Engineer: The target is triosephosphate isomerase from Buchnera aphidicola, and the binder is a nanobody, numbered sequentially along its chain.

Target: MIKPIIIGNWKLNGTQQSIKNFLKLLKNFLIDYHKKCTVVISLPVLYSYLMQKLLFSKNKNFFLGAQNVDNHCSGSFTGDISPFMLKDIGIKYVIIGHSERRFNYKETDRMIANKFYLLKQENLIPVLCIGETKQEKVENNTINICKKQIDLIFDVCGIKAFNNSIIAYEPVWAIGSKISATPQEAQFIAGFIRQYIHSQTKNRIKNFFIQYGGSVTQYNAKNIIQQKDIDGFLLGRAALQIEEFIAIIKTINM

Starting nanobody: QVQLQESGGGLVQAGGSLRLSCAASGSISSLDQMGWYRQAPGKEREFVATIFNEGYALYADSVKGRFTISRDNAKNTVYLQMNSLKPEDTAVYYCAVRPSTKRGRSGGYDYWGQGTQVTVSS

The predicted pose of the binder on its target:
Amino acid sequence: MIKPIIIGNWKLNGTQQSIKNFLKLLKNFLIDYHKKCTVVISLPVLYSYLMQKLLFSKNKNFFLGAQNVDNHCSGSFTGDISPFMLKDIGIKYVIIGHSERRFNYKETDRMIANKFYLLKQENLIPVLCIGETKQEKVENNTINICKKQIDLIFDVCGIKAFNNSIIAYEPVWAIGSKISATPQEAQFIAGFIRQYIHSQTKNRIKNFFIQYGGSVTQYNAKNIIQQKDIDGFLLGRAALQIEEFIAIIKTINM
Amino acid sequence: QVQLQESGGGLVQAGGSLRLSCAASGSISSLDQMGWYRQAPGKEREFVATIFNEGYALYADSVKGRFTISRDNAKNTVYLQMNSLKPEDTAVYYCAVRPSTKRGRSGGYDYWGQGTQVTVSS
Repeated sequence: MIKPIIIGNWKLNGTQQSIKNFLKLLKNFLIDYHKKCTVVISLPVLYSYLMQKLLFSKNKNFFLGAQNVDNHCSGSFTGDISPFMLKDIGIKYVIIGHSERRFNYKETDRMIANKFYLLKQENLIPVLCIGETKQEKVENNTINICKKQIDLIFDVCGIKAFNNSIIAYEPVWAIGSKISATPQEAQFIAGFIRQYIHSQTKNRIKNFFIQYGGSVTQYNAKNIIQQKDIDGFLLGRAALQIEEFIAIIKTINM
Repeated sequence: QVQLQESGGGLVQAGGSLRLSCAASGSISSLDQMGWYRQAPGKEREFVATIFNEGYALYADSVKGRFTISRDNAKNTVYLQMNSLKPEDTAVYYCAVRPSTKRGRSGGYDYWGQGTQVTVSS
């Protein structure tokens, strides 16, 4: 039995005090849920070291994550944050290839695959975001988009790349909207991702998880998590409000 | 419980064709994937083809262009049309199905048939 993995992506939100308050409430709530799910909060990186030091000791199921990593290990890259720096402060999970970065920062599939590679070299867990635009969905091209993004990870990182990793399927048309994928739509894409990766690795993949993201609420979460190939959520807006975040965790464990 | 019954195997000359079928019966919930795997003597079981409820089909490279998978959802039956058969296609062919949902929080099952022998003579 695989515990659900719930990742809250805070994006560009929070202050030192609001983050501290949120994490303390969440930590207290999770005392009763430590065997039922894994929870990750991906903060703005500026706050991660202090919050890790203050709040995260002896936890087995509650972690901090990062929202990005840069494409270099060291050197003359002023302002960059390396995978080793994230590991050094206790970060385990790192979101890469989020659609907002693909759009706003023009991150290419090749750049994202290199980030994936560098994270694997530090034994961190990549959380690779993939998903189609509305136009690509209308053109019935979702599978080809997902396959292209997966193939490049294989090309750059090798056949064992997806060991100890997460793919978050997050259709662009569902992010920040009132509309999510139906449970059946999410399962179809997650089922393809899993079957494709198993076919390419001859079923020799381990600790590989698939998440859904995009307009998840306490009202749709149970039906989505019940799908065979959905192992958790990448949450945006719902991760900023402690009551809504807790409500999602409760409903998927009922 | 889901039970699977394969049929359509047999002996065929190289270049020939066979059509396998597999009917699913029993306590059938929503089935997402239906597919075929094969195992040659002394080798590991390998993926051949899968078809999703939406009709999308995925094939192993070794059979692409020669094999066609299809399904009849009303009959809960999956088919494998095998054309241009080669001696290397000789194997026991297994039907497999996957439900679309977990049973509670413990996860779901894959169900497998008993297998049907396909032998391609040169």

Where is the site?

Analyst: Mainly on the target's helix from Q187 to S199 and the loop from Q227 to D231. All structures and binding outcomes here are computed predictions, not assay results.

Engineer: What does Q33A do in the binder's CDR1?

Analyst: It is expected to make a far weaker binder. Q33 only grazes target G191, Q195 and D229, yet with alanine the nanobody cannot be placed reliably. The glutamine may matter more than those light contacts suggest.

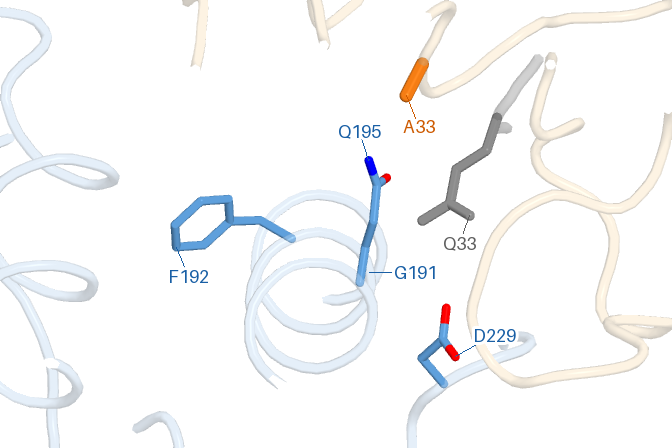
Q33A near target G191, F192, Q195 and D229, with the old side chain gray, the new one orange and target residues blue. The close-ups each come from a single predicted structure, whose polar contacts are dashed; the discussion ignores those that don't recur across predictions.

Engineer: And R98W in CDR3?

Analyst: A far weaker binder is expected. R98 forms a salt bridge with target D229, despite lying near the positive R194. Bulky, neutral tryptophan cannot make that bridge, which may be why no convincing complex emerges.

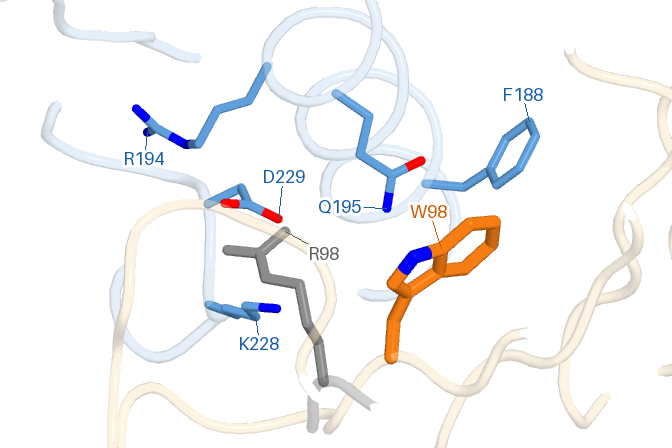
R98W with target F188, R194, Q195, K228 and D229.

Engineer: What about T101P?

Analyst: This candidate is expected to bind far more weakly. T101 brushes target Q226, Q227 and K228, while the mutant's placement is uncertain. Proline may restrict a backbone shape that CDR3 needs.

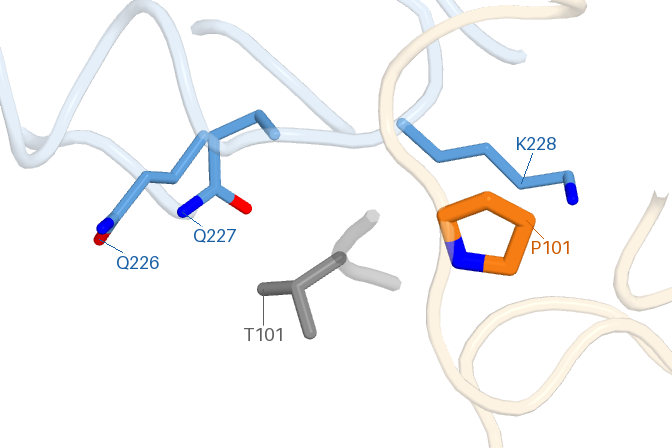
T101P laid onto the earlier pose, beside target Q226, Q227 and K228.

Engineer: How does R103K fare?

Analyst: It is expected to be a stronger binder and becomes the incumbent. Neither side chain holds a lasting target contact, and binder P99 and R105 lose their packing against target K228 and P4, respectively. The contacts don't explain the gain.

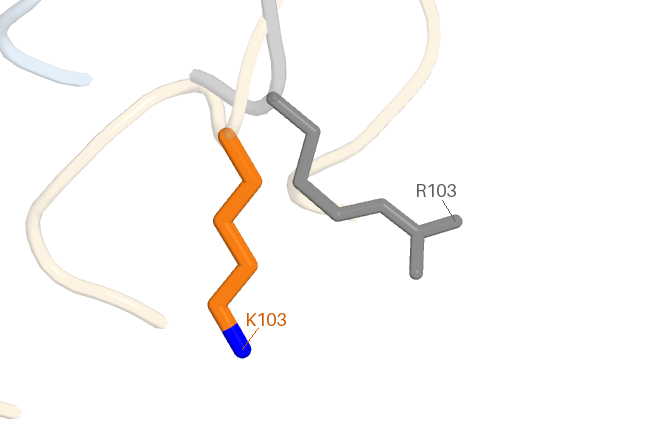
R103K, with no target residue close enough to draw.

Engineer: And E54N in CDR2?

Analyst: Stronger binding is expected, so it joins R103K in the incumbent. Both side chains rest against target F188, and binder T50 now meets target Q195. A neutral amide may suit the aromatic neighbour better than a negative charge does.

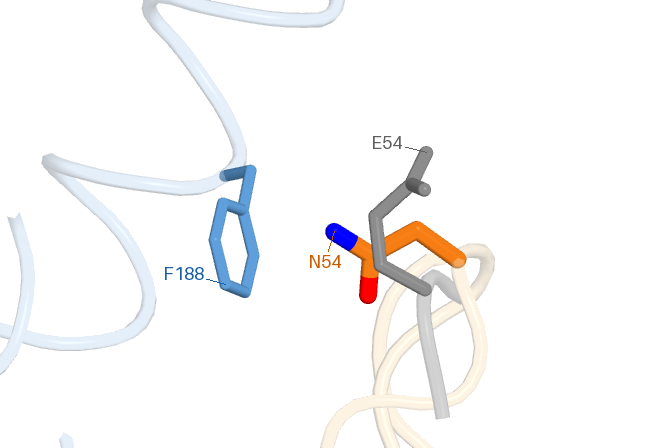
E54N beside target F188.

Engineer: What happens with P99D?

Analyst: The candidate is expected to be a weaker binder and is dropped. Either residue just skims target K228, but the nanobody shifts. Binder Q33 and R98 gain packing against target Q195, while framework Y37 loses its hydrogen bond to that residue and F47 its packing. Those losses may outweigh the gains.

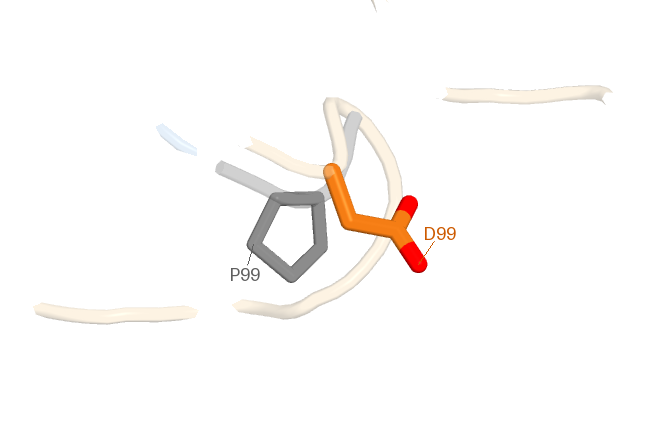
P99D, with no target residue within drawing range.

Engineer: What about N54S?

Analyst: It is expected to be a far weaker binder. N54 lies against target F188, whereas serine leaves no dependable binding arrangement. Neutrality alone seems insufficient: serine may be too short to reach the ring as glutamate and asparagine do.

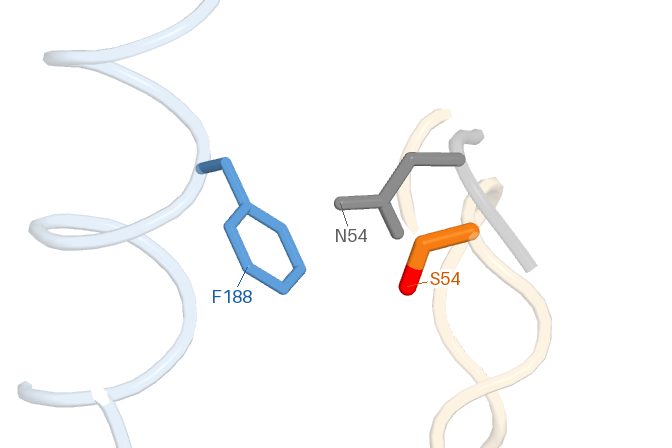
N54S beside target F188.

Engineer: And G104S?

Analyst: Weaker binding is expected. G104 has no persistent target contact. Serine lightly meets target I2 and K228, and binder R105 gains packing against that isoleucine. The added contacts don't account for the decline; perhaps the loop needs glycine's flexibility.

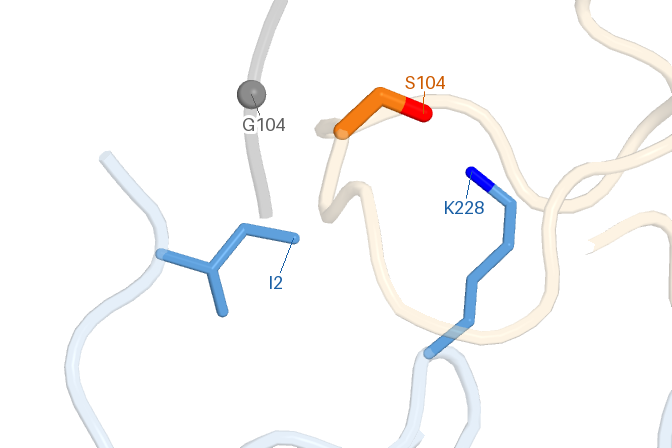
G104S near target I2 and K228, with the old binder laid onto the new pose.

Engineer: How about G108V?

Analyst: It is expected to be a comparable binder, so the incumbent stays. Glycine's backbone hydrogen bond to target K228 gives way to valine packing against target R194 and H198. Binder Q33 gains a hydrogen bond to target Q195, but binder S100 loses its backbone bond to K228. The changes plausibly cancel.

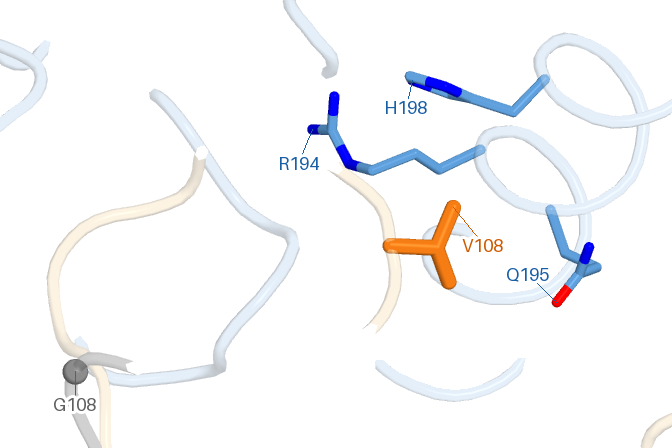
G108V near target R194, Q195 and H198, with the old binder laid onto the new pose.

Engineer: What does F52L do?

Analyst: A far weaker binder is expected. The F52 ring covers target F188, G191 and F192, and leucine yields no trustworthy placement. Since glycine leaves the helix surface open, a flat ring probably fits there better than a smaller, branched chain.

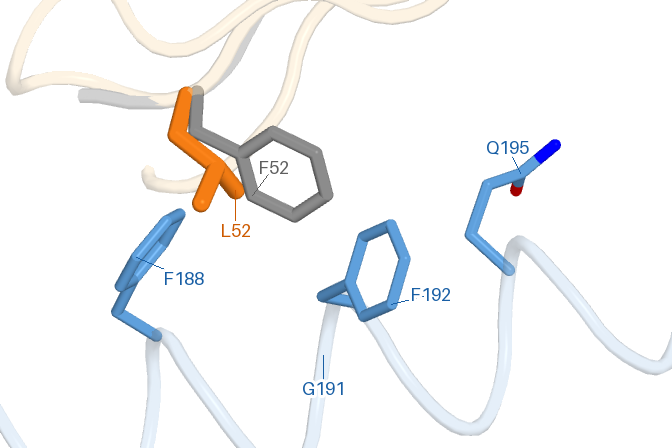
F52L laid onto the earlier pose, with target F188, G191, F192 and Q195.

Engineer: And R98E?

Analyst: This one is expected to bind far more weakly. Glutamate removes the like-charge pairing with target R194 and bridges to target K228, but it faces the negative D229, arginine's former partner. Binder D110 also loses its salt bridge to K228. Together with R98W, this suggests that pairing with D229 matters.

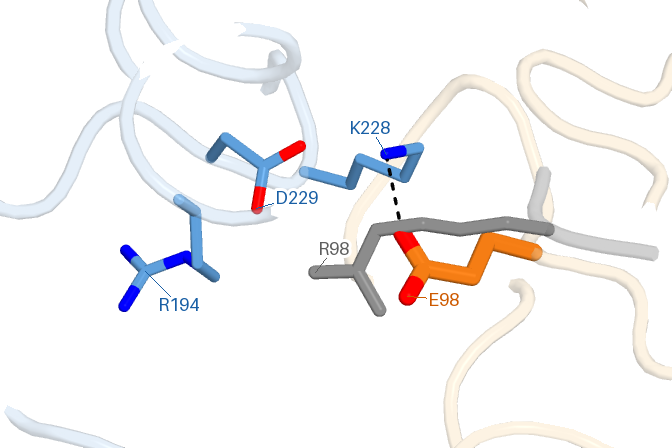
R98E among target R194, K228 and D229.

Engineer: What about L58F+P99D+G108V?

Analyst: The combination is expected to be a stronger binder and becomes the incumbent. F58 keeps leucine's packing against target F192 and Y196, but not Q195. D99 makes a backbone hydrogen bond to target K228, which proline only grazed. V108 trades glycine's bond to K228 for packing against target R194, Q195 and H198.

The nanobody also shifts. Its Q33 gains a hydrogen bond to target Q195, its K102 to K228 and its K103 to the I225 backbone, while its D32 and S100 lose their bonds to Q187 and K228. Alone, P99D is predicted to weaken binding and G108V to change little, and L58F is not seen separately, so no single mutation earns the credit.

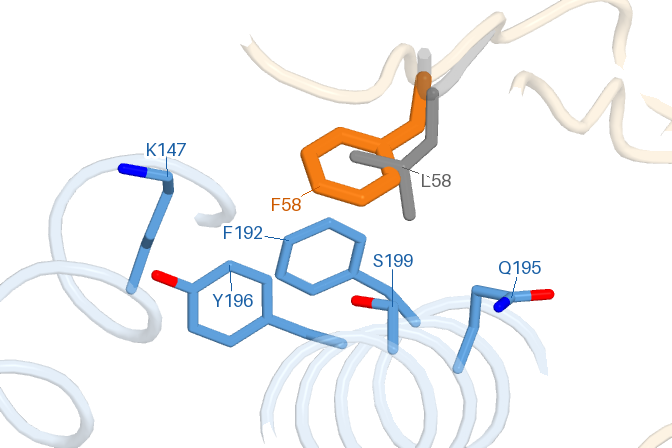
L58F with target K147, F192, Q195, Y196 and S199.

Engineer: On that incumbent, what does Q33N do?

Analyst: It is expected to give a far weaker binder. The hydrogen bond to target Q195 fades to a glancing contact, and binder F47 loses its packing there, though binder F58 gains some. Asparagine keeps the amide but is a carbon shorter, so reach seems important, consistent with Q33A.

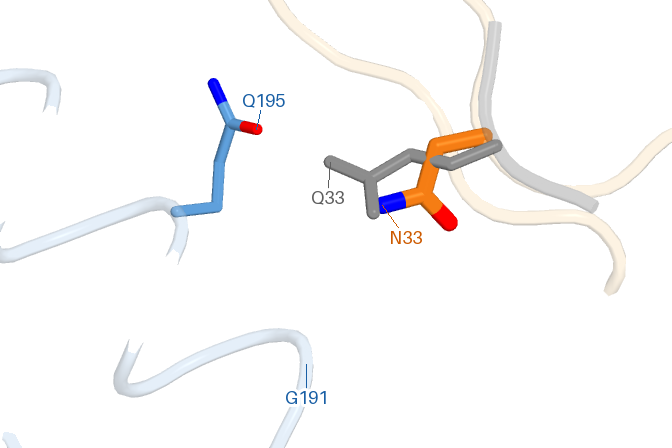
Q33N near target G191 and Q195.

Engineer: And D99N?

Analyst: Binding is expected to be about the same, and the incumbent keeps D99. Both residues hydrogen-bond to target K228 through their backbone, which may explain why the charge matters little. Binder K102 loses its own backbone bond to that lysine without evident cost.

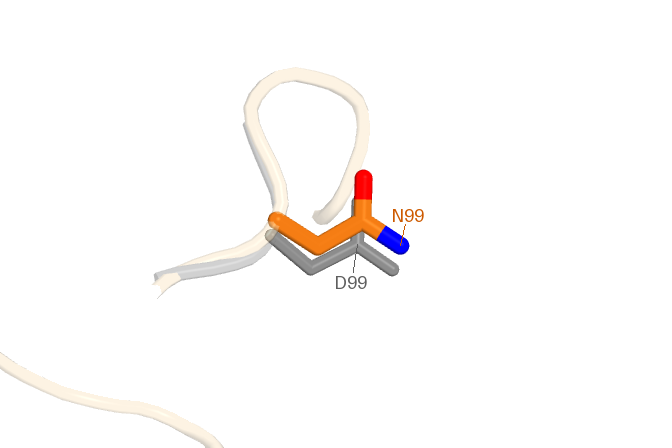
D99N, with no target residue near enough to show.

Engineer: How does F52Y fare?

Analyst: The candidate is expected to be a far weaker binder. Tyrosine retains contact with target F188 and F192 but loses G191. Its hydroxyl may keep the ring from seating closely, so being aromatic is apparently not enough.

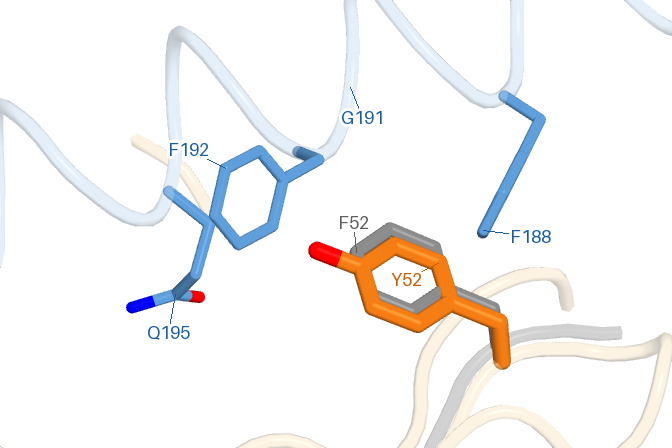
F52Y with target F188, G191, F192 and Q195.

Engineer: What about Q33N+D99P+V108G?

Analyst: Far weaker binding is expected. N33 contacts target Q195 without glutamine's hydrogen bond, and P99 keeps the backbone bond to target K228. G108 replaces valine's packing with faint contacts to target Q195, H198 and N203. Binder Y37 loses its bond to Q195, and binder F47 and T50 their packing. Q33N alone causes a large predicted drop, so the two reversions' share is unclear.

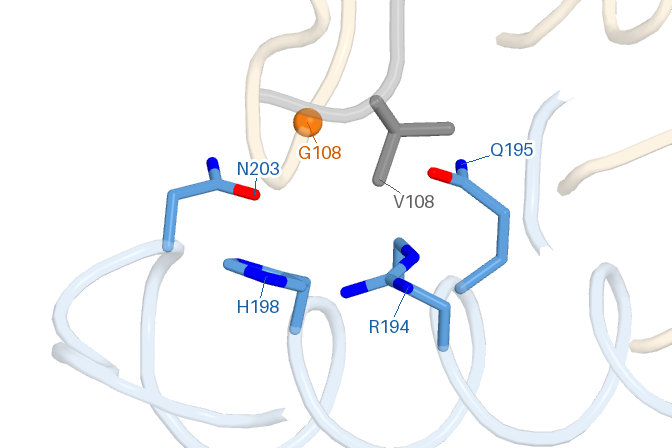
V108G near target R194, Q195, H198 and N203.

Engineer: Which design is best overall?

Analyst: The one carrying E54N+L58F+P99D+R103K+G108V. It is expected to be a far stronger binder than the start, and its interface is modelled with confidence.

Final nanobody: QVQLQESGGGLVQAGGSLRLSCAASGSISSLDQMGWYRQAPGKEREFVATIFNNGYAFYADSVKGRFTISRDNAKNTVYLQMNSLKPEDTAVYYCAVRDSTKKGRSGVYDYWGQGTQVTVSS

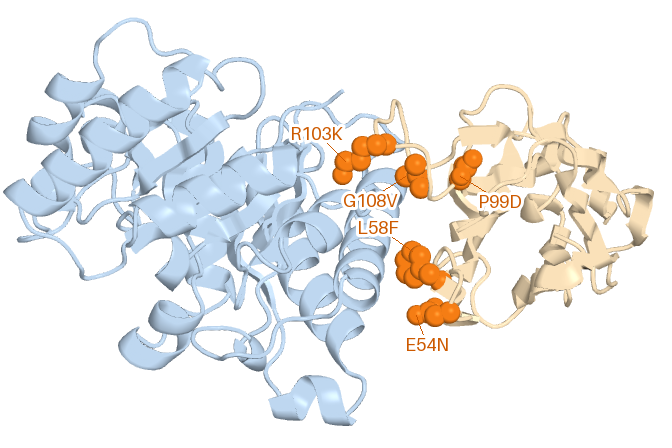
The final complex, with the target pale blue, the binder pale orange and side chains that differ from the start as orange spheres.

Engineer: What does this target want from a binder?

Analyst: The predictions favor aromatic cover for target F188, G191, F192 and Y196, supplied by binder F52, Y56 and F58, with a neutral asparagine at 54. They favor surrounding target Q195 with hydrogen bonds from binder Q33, Y37 and Y109 and packing from F47, T50 and V108. Complementary charges complete the interface: binder R98, R105, D110 and E44 pair with target D229, D231, K228 and R204, respectively. Lysine is preferred to arginine at binder position 103, while F58, D99 and V108 are supported only as a set.

On the binder, the predictions argue against shortening Q33 or N54, swapping F52 for leucine or tyrosine, giving up R98's positive charge, or stiffening CDR3 at 101 or 104.